A minibinder for 5-formyltetrahydrofolate cyclo-ligase

The target is 5-formyltetrahydrofolate cyclo-ligase, an enzyme of folate metabolism, from Akkermansiaceae.

Target sequence: MPETSTALLKQKLRGAVLSRLKALPDETRAHYSADLRTRLAPLLSGDTPLNICLFAPLAHEVDLMPLLKDHPQHRYHFPLCLPGRKLAFHLVRNPVEDLEPGVLGILAPKPALPLLAPEAADLIIVPGVAFTKDGNRLGYGGGYYDRYLPLCRQARLVSTAFPEQMQDTLPHDIHDCTIPLILTAGKR

The binder is a helical protein of 68 residues with this starting sequence: MSLAQELVREFIYAYIDFPYYGEAGEKAAIEAIKKDPKFKGFDLNLKSIRKLFKENREEYEEFIGVLR

Predicted starting complex, target first:
């Protein structure tokens, strides 16, 4: 079945890329993360505060948390999963106090923190498993960002990628969002 | 994928489809999993699922990415 074939291809590719990411030495992952934070800096260097959507990294993901200290003039918002595969983003000023473990220990913002209206987002750093130079993104399969991003009429969309996450092509569905800017870390 | 990996994955997918958040959602997801005879060999309760995940976190952490 064509639909089943595409879903199977996505699942197989996720597994392959995630296996490579988990195999990266911690030092290599830290180097890539620092490089990507440097590549993000031109978007973050202005005096005007931006509403930025970020995420707490999983063990295999880029670590962008230092941006909160490196570019403190901005307002950083973190995702909370809601029923219906929807996201809400809430203002986080102090990750230690404002993020709490949720389902299976995933860090998420306390629900009482200020809610970001999607149309007020200025910059969204979109996570993913794999990316193409053309801006195609393979997510984890939950569909949360694909449902959220269309609501964000004003935001610039950027993804950060380790070299191991870059693919020549990706299977895609009609509803998959395109990321206009993919920043890629230099190989080490 | 091992049967234990399938269980954790199916638990997460069941959780994201229910209209509950937090522990209430986790319990609802467990009840959904109990209906699938594939998993009848497991001790299906919240304590056991959390233990399975905690003991194998590095192996299952990628499935948590679905919750974003």
């Amino acid at each position: 079945m064509p639909e089943t074939s595409t879903a199977l291809l996505k699942q197989k590719l996720r597994g392959a890329v995630l296996s490579r990411l988990k195999a990266l030495p911690d030092e290599t992952r830290a180097h890539y993360s620092a490089d990507l934070r440097t590549r993000l800096a031109p978007l973050l260097s202005g005096d005007t505060p931006l509403n930025i959507c970020l995420f707490a990294p999983l063990a295999h993901e880029v670590d962008l948390m230092p941006l909160l200290k490196d570019h403190p003039q901005h307002r950083y918002h973190f995702p909370l999963c809601l029923p219906g595969r929807k996201l809400a983003f809430h203002l986080v000023r102090n990750p230690v106090e404002d993020l709490e473990p949720g389902v299976l220990g995933i860090l998420a913002p306390k629900p009482a923190l200020p809610l970001l209206a999607p149309e007020a987002a200025d910059l969204i750093i979109v996570p993913g498993v794999a990316f193409t130079k053309d801006g195609n993104r393979l997510g984890y399969g939950g569909g949360y960002y694909d449902r959220y991003l269309p609501l964000c009429r004003q935001a610039r969309l950027v993804s950060t990628a380790f070299p191991e996450q870059m693919q020549d092509t990706l299977p895609h569905d009609i509803h998959d969002c395109t990321i206009p800017l993919i920043l890629t870390a230099g190989k080490r | 994928m091992s049967l234990a990996q399938e269980l954790v994955r199916e638990f997460i997918y069941a959780y994201i489809d229910f209209p509950y958040y937090g522990e209430a959602g986790e319990k609802a997801a467990i009840e959904a999993i109990k209906k699938d005879p594939k998993f009848k060999g497991f001790d299906l309760n919240l304590k056991s699922i959390r233990k399975l995940f905690k003991e194998n976190r590095e192996e299952y952490e990628e499935f948590i990415g679905v919750l974003r």

The site on the target combines loops around Leu58, Leu104 and Tyr140, strand segments around Cys81 and Ile106, and helical residues including Leu18, Lys22 and Tyr144. All structures and outcomes here are computed, and none comes from an experiment. Each variant is made from the working design, the best so far, and compared with it. Edited residues always belong to the binder.

(1) The first variant has alanine in place of Ile16, a first-helix residue that lies against the target's Arg85 and Tyr144. Predicted affinity is higher, and this becomes the working design. Ala16 still meets Arg85, while the binder's Leu67 gains contact with the target's Tyr144. A smaller side chain probably leaves room for Leu67 to approach that ring.

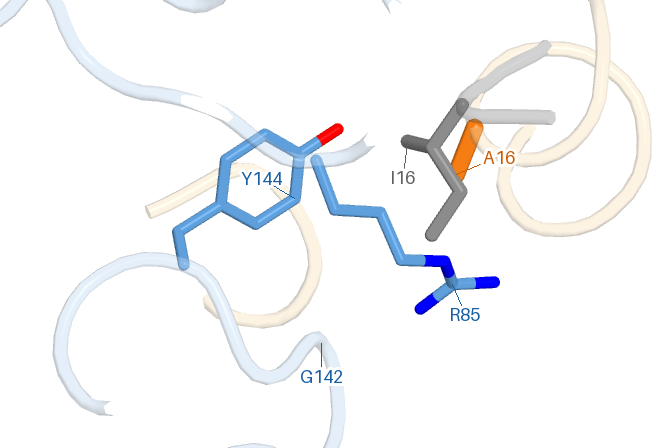
Alanine in place of Ile16 near target Arg85, Gly142 and Tyr144, with the old side chain gray, the new one orange and target residues blue. Dashes in these pictures mark polar contacts in a single prediction; the text follows the consensus of the predictions, so the two can differ.

(2) Serine goes in place of Pro19, a loop residue that grazes target Pro83, and leucine in place of Ile64, which rests on target Leu58 and Ile106 from the third helix. The pair comes out ahead in the prediction, and both edits are carried forward. Ser19 settles against Pro83, Leu64 adds target Leu104, and the binder's Arg68 reaches Ile106. Leucine branches farther from the backbone than isoleucine and may fit this nonpolar patch better, although either edit could account for the gain.

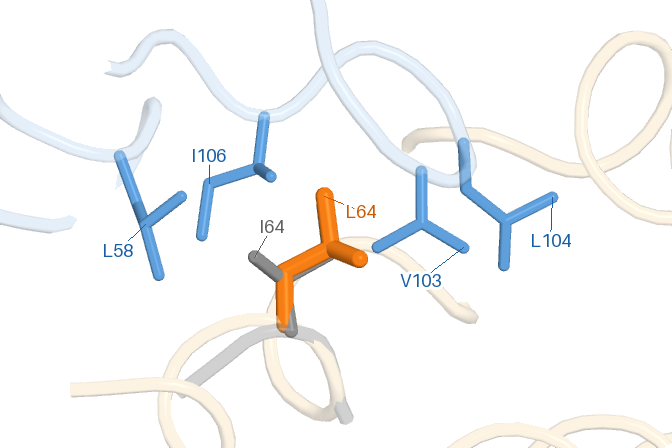
Leucine in place of Ile64, with target Leu58, Val103, Leu104 and Ile106.

(3) Glutamine is tried in place of Tyr21, a loop residue lying on the target's Leu80 and Leu82. Predicted affinity is much lower, so tyrosine stays. Gln21 finds no lasting partner, and the binder's Glu61 and Arg68 lose contact with target Leu58 and Ile106, respectively. In this setting the flexible amide seems unable to replace the packing of the ring.

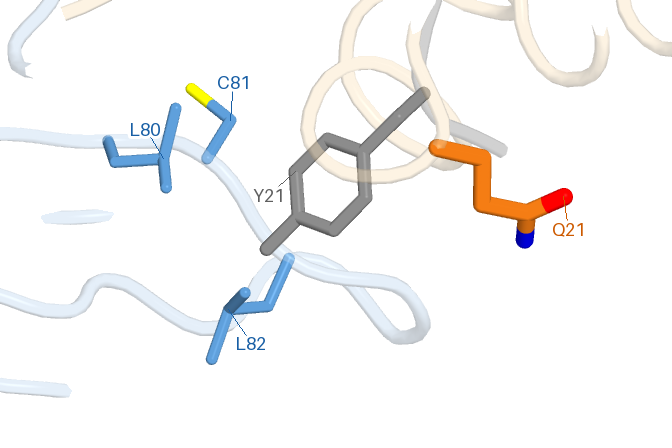
Glutamine in place of Tyr21, with target Leu80, Cys81 and Leu82.

(4) This variant carries methionine in place of Arg68. The binder's last residue, this arginine donates a hydrogen bond to the backbone of target Ala56, lies along Leu58 and Ile106, and forms a salt bridge with the target's Glu61. The edit is computed to be strongly unfavorable and is dropped. No reliable binding arrangement emerges. Methionine offers a long nonpolar chain but neither charge nor a hydrogen-bond donor, which suggests that arginine's polar tip helps anchor the complex.

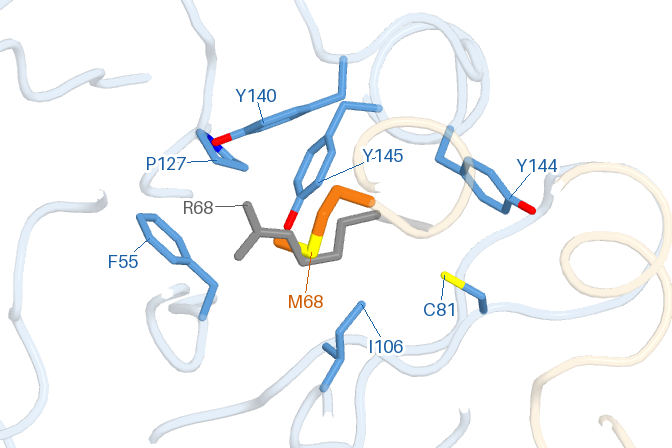
Methionine in place of Arg68, with target residues including Phe55, Ile106, Pro127 and Tyr145.

(5) Next comes phenylalanine in place of Leu64, which touches target Leu58, Leu104 and Ile106. The variant falls far behind in the prediction, and leucine is kept. The ring meets the same residues, but the binder's Phe11 loses target Val103 and its Arg68 loses Ile106. New contacts, from binder Arg9 to target Gln11 and binder Leu67 to Ile106, do not compensate. The bulkier ring probably displaces its neighbors.

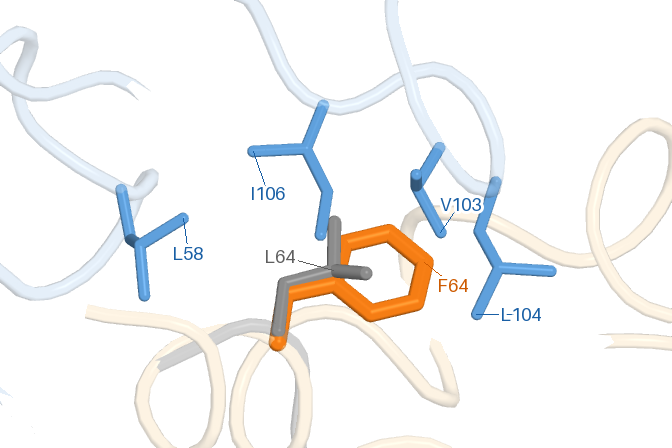
Phenylalanine in place of Leu64, with target Leu58, Val103, Leu104 and Ile106.

(6) The same patch is offered methionine in place of Leu64. Predicted affinity drops sharply, leaving the working design unchanged. Met64 keeps target Leu58 and Ile106 but misses Leu104. The binder's Phe11 again loses Val103, and Arg68 gives up both Ile106 and its hydrogen bond to Ala56. Nonpolar character alone appears insufficient here, and shape seems to matter too.

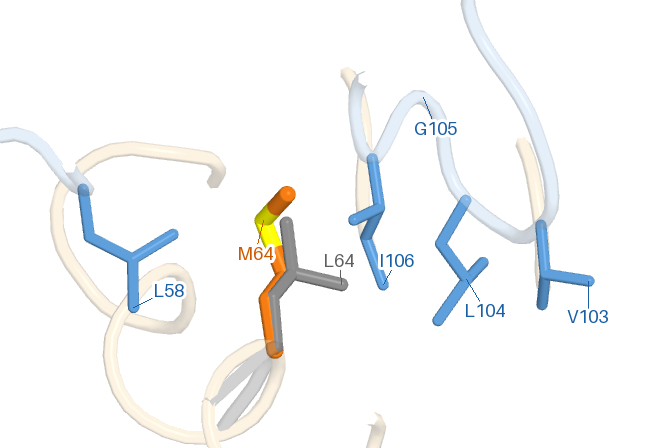
Methionine in place of Leu64, with target Leu58 and Val103 through Ile106.

(7) Methionine is put in place of Phe53, a third-helix residue resting on target Leu104. The edit is computed to be highly unfavorable and is set aside. The variant has no dependable modelled position on the target. A rigid ring may be needed to enclose Leu104, to brace the binder's own fold, or both.

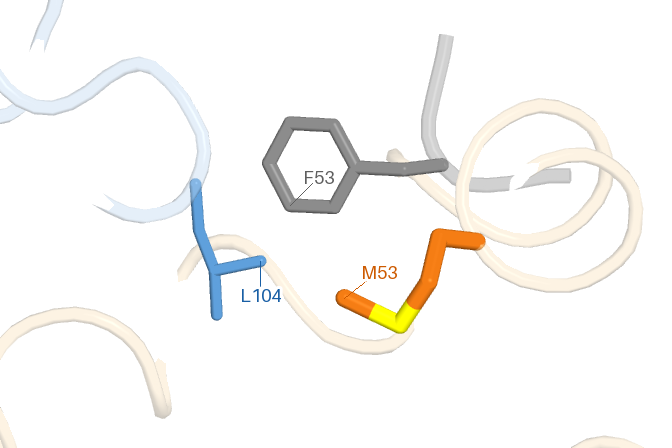
Methionine in place of Phe53, beside target Leu104.

(8) This variant has isoleucine in place of Arg9, which brushes target Gln11, and glutamine in place of Leu67, which lightly contacts target Cys81, Val103, Ile106 and Tyr144. It comes out far behind in the prediction, and neither edit is retained. Ile9 has no persistent contact, while Gln67 lies against Cys81 and Tyr144. The binder shifts, and its Asp17 trades a salt bridge with target Arg85 for a hydrogen bond to Tyr144. An amide in largely nonpolar surroundings is a plausible cause, but the edits are not tested separately.

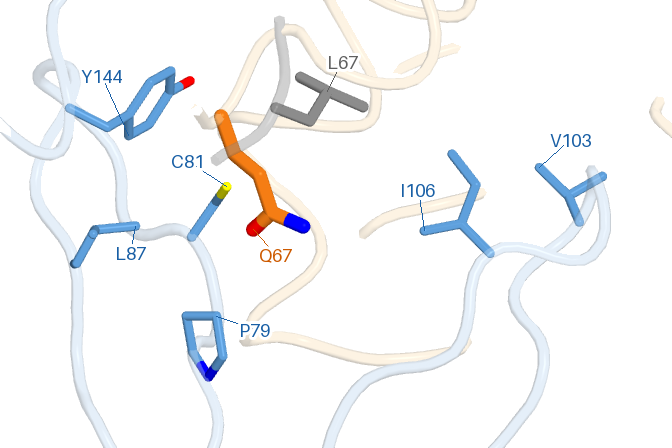
Glutamine in place of Leu67, with target residues including Cys81, Val103, Ile106 and Tyr144.

(9) Aspartate in place of Glu62 is combined with methionine in place of Leu67. Glu62, on the third helix, lies against target Leu18 and pairs with the charge of Lys22, while Leu67 has the light contacts just described. Predicted affinity is far lower, and both edits are discarded. The complex cannot be modelled with confidence. Aspartate may be too short to reach Lys22 well, or methionine may fit poorly at 67.

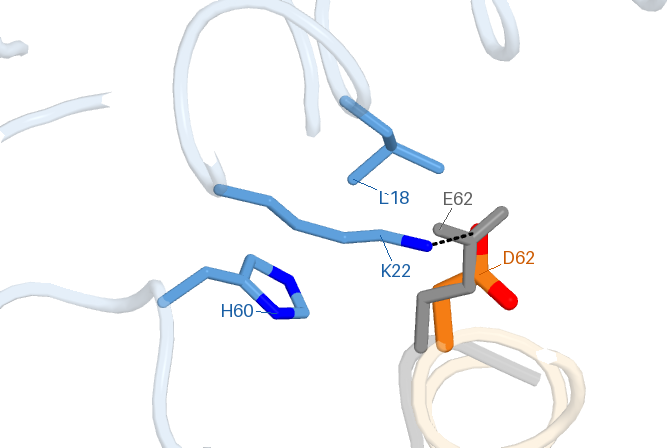
Aspartate in place of Glu62, with target Leu18, Lys22 and His60.

(10) Methionine is introduced in place of Ile49, a third-helix residue that only skims target Leu104. The variant comes out behind in the prediction and is not adopted. Met49 skims Leu104 in the same way, so the contacts do not explain the loss.

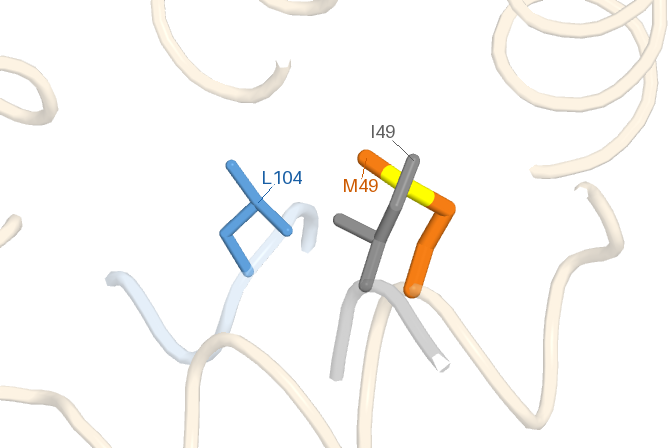
Methionine in place of Ile49, near target Leu104.

(11) Here threonine stands in place of Asn45, a loop residue with no regular target contact, and isoleucine in place of Leu64, which meets target Leu58, Leu104 and Ile106. The combination is computed to be unfavorable, so the working design stands. Thr45 also stays clear of the target, and Ile64 loses Leu104. Despite some new contacts elsewhere, binder Phe11 loses Val103 and Arg68 loses Ile106, as in variants 5 and 6. That pattern points to position 64, though an effect of Thr45 cannot be excluded.

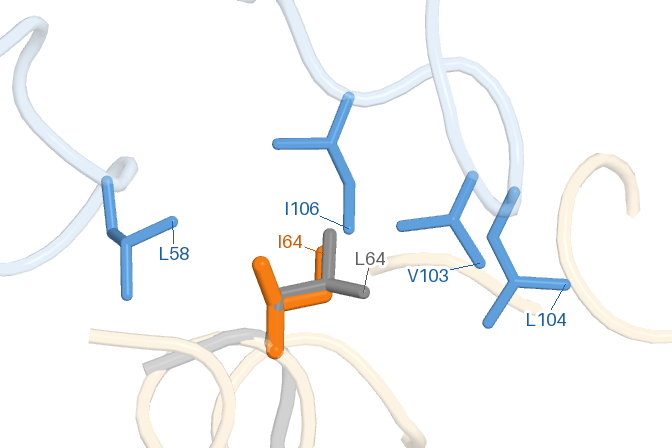
Isoleucine in place of Leu64, with target Leu58, Val103, Leu104 and Ile106.

(12) Leucine in place of Phe11 accompanies lysine in place of Leu64. Phe11 covers target Val103 and Leu104 from the first helix, and Leu64 adjoins it on Leu104 while also touching Leu58 and Ile106. Predicted affinity is much lower, and neither edit survives. No convincing complex is found. Burying a charge among nonpolar residues is likely costly, and losing the aromatic ring may contribute.

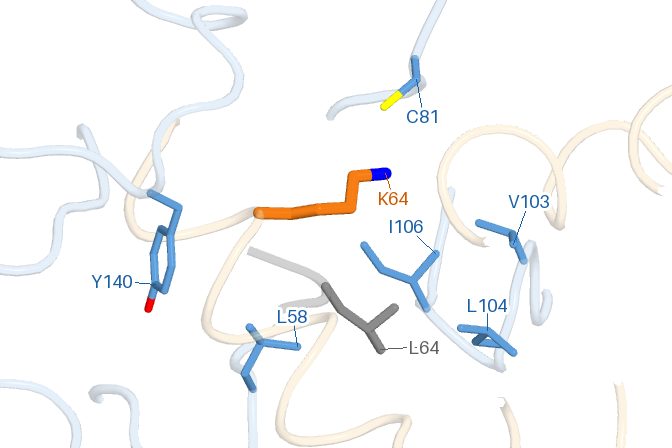
Lysine in place of Leu64, laid onto the earlier design's pose, with target residues including Leu58, Val103, Leu104 and Ile106.

(13) The edits are aspartate in place of Ala16, now resting on target Tyr144, and valine in place of Leu67, which grazes the same ring along with Cys81, Val103 and Ile106. The prediction puts this variant far behind, and it is abandoned. Its placement on the target is uncertain. Aspartate may bring a charge into a confined space and valine may have too little reach, but their effects cannot be separated.

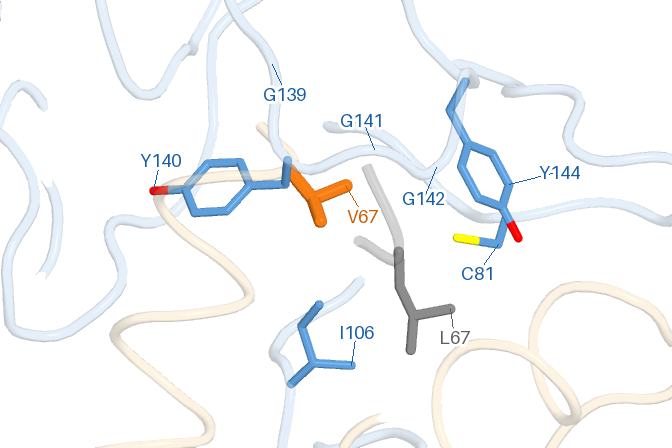
Valine in place of Leu67, laid onto the earlier design's pose, with target residues including Cys81, Ile106, Tyr140 and Tyr144.

(14) Isoleucine is tried in place of Val66, which sits against target Tyr140 near the end of the third helix. The edit is computed to be favorable and joins the working design. Ile66 remains on Tyr140, and its extra carbon may cover the ring more fully. The gain could also be indirect: binder Tyr13 now meets target Gly141, and binder Tyr21 gains contact with Pro83 and a hydrogen bond to the backbone of Leu82.

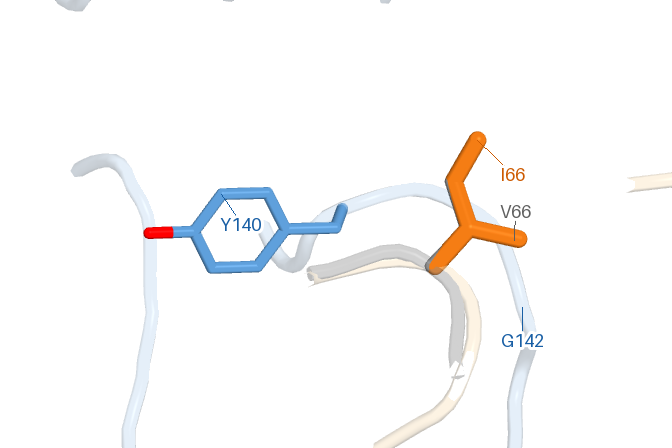
Isoleucine in place of Val66, with target Tyr140 and Gly142.

(15) This variant has threonine in place of Phe18 and glutamine in place of Tyr21, both in one loop. Phe18 brushes target Pro83, while Tyr21 now lies along Cys81, Leu82 and Pro83 and hydrogen-bonds to Tyr144 and the Leu82 backbone. Predicted affinity is higher, and both edits enter the working design. Thr18 lightly touches Pro83 and Gly84, and Gln21 rests on Pro83 and hydrogen-bonds to the Cys81 backbone. The same glutamine fared badly in variant 3, so its value seems to depend on context. Thr18, the earlier Ile66, or both may position the loop so that the amide finds a partner.

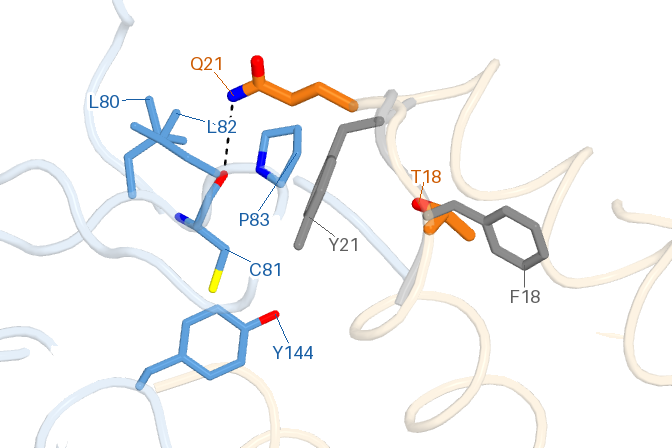
Glutamine in place of Tyr21 and threonine in place of Phe18, with target Leu80 through Pro83 and Tyr144.

(16) Tyrosine goes in place of both Phe53, which lies on target Leu104, and Arg68, which engages target Ala56, Leu58, Glu61 and Ile106. The variant comes out far behind in the prediction and is rejected. Tyr53 keeps Leu104. Tyr68 retains Leu58 and Ile106, adds Pro127 and Tyr145, and hydrogen-bonds to target Glu61, but the salt bridge and the bond to Ala56 are gone. Read with variant 4, this suggests that packing cannot replace arginine's polar interactions, although the new hydroxyl at 53 may share the blame.

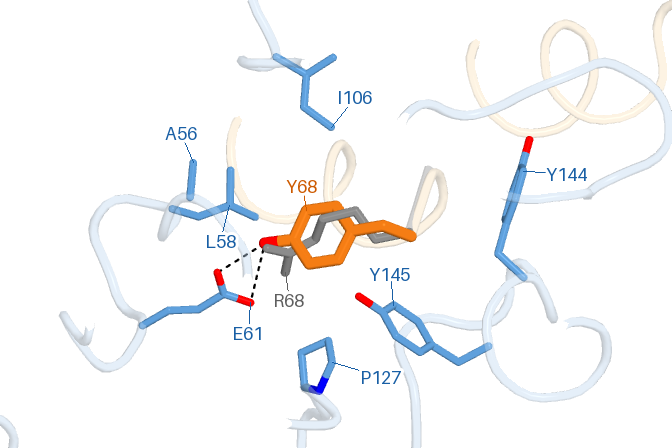
Tyrosine in place of Arg68, with target residues including Ala56, Glu61, Pro127 and Tyr145.

(17) Methionine is tested in place of Ala16, which touches target Arg85 and Tyr144. Predicted affinity is lower, and alanine remains. Met16 keeps both partners and adds Gly142, but the binder's Leu67 loses Tyr144. This mirrors variant 1 and supports the inference that a large residue at 16 competes with Leu67 for space.

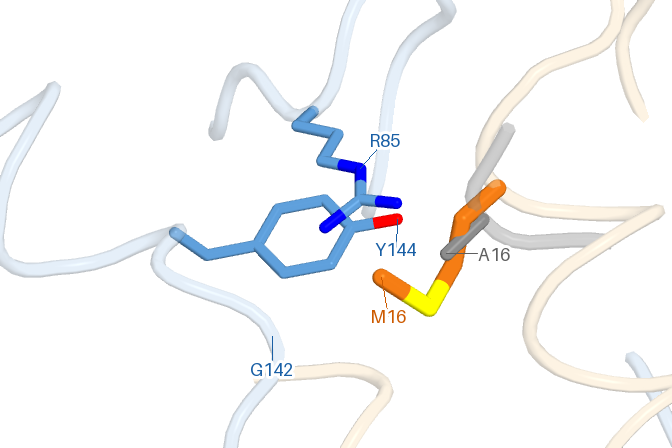
Methionine in place of Ala16, with target Arg85, Gly142 and Tyr144.

(18) This variant has tyrosine in place of the binder's Glu61, a third-helix residue that lies on target Leu58 and Ala59 and hydrogen-bonds to the Ala59 backbone. The edit is computed to be unfavorable and is left out. Tyr61 preserves the packing but loses that hydrogen bond, the likely cost. A new bond from the backbone of binder Glu58 to target Lys22 does not make up the difference.

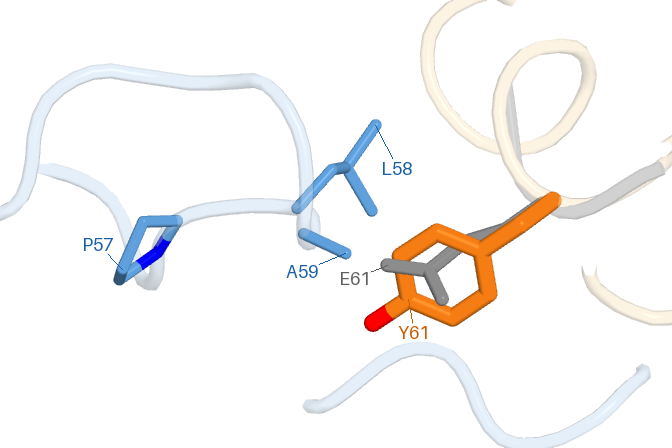
Tyrosine in place of the binder's Glu61, with target Pro57, Leu58 and Ala59.

The best design is variant 15, which differs from the start by Ala16, Thr18, Ser19, Gln21, Leu64 and Ile66. Its predicted affinity is much higher than that of the starting design, and its interface is modelled with confidence.

Final sequence: MSLAQELVREFIYAYADTSYQGEAGEKAAIEAIKKDPKFKGFDLNLKSIRKLFKENREEYEEFLGILR

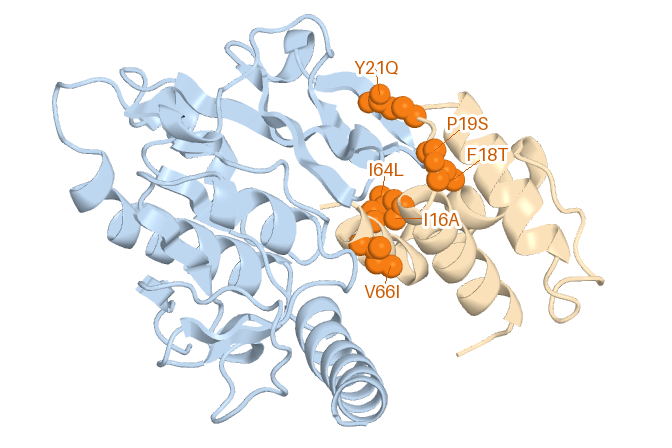
The final complex, with the target pale blue, the binder pale orange and the side chains that differ from the start shown as orange spheres.

For this target, the predictions favor closely fitted nonpolar packing flanked by polar anchors. Target Val103 and Leu104 are covered by the binder's Phe11, Ile12, Tyr15 and Phe53, with Leu64 linking Leu104 to Leu58 and Ile106. Leucine is the preferred shape at 64, isoleucine at 66 suits target Tyr140, and a small alanine at 16 appears to let Leu67 reach target Tyr144.

Among the polar positions, the predictions favor arginine at 68, facing target Glu61 and the Ala56 backbone, and glutamate at binder position 61, facing the Ala59 backbone. The best design also keeps salt bridges from its Glu62 to target Lys22 and its Asp17 to target Arg85. Glutamine at 21 is favored only in the setting that includes Thr18 and Ile66, where it reaches the target's Cys81 backbone.

The predictions argue against large side chains at 16, aromatic or unbranched ones at 64, methionine at 49 or 53, and loss of the charge at 68. Every variant that replaces Leu67 also does poorly, though each carries a second edit. Added contacts are not enough in themselves when they come at the expense of a neighbor's packing or a well-placed polar bond.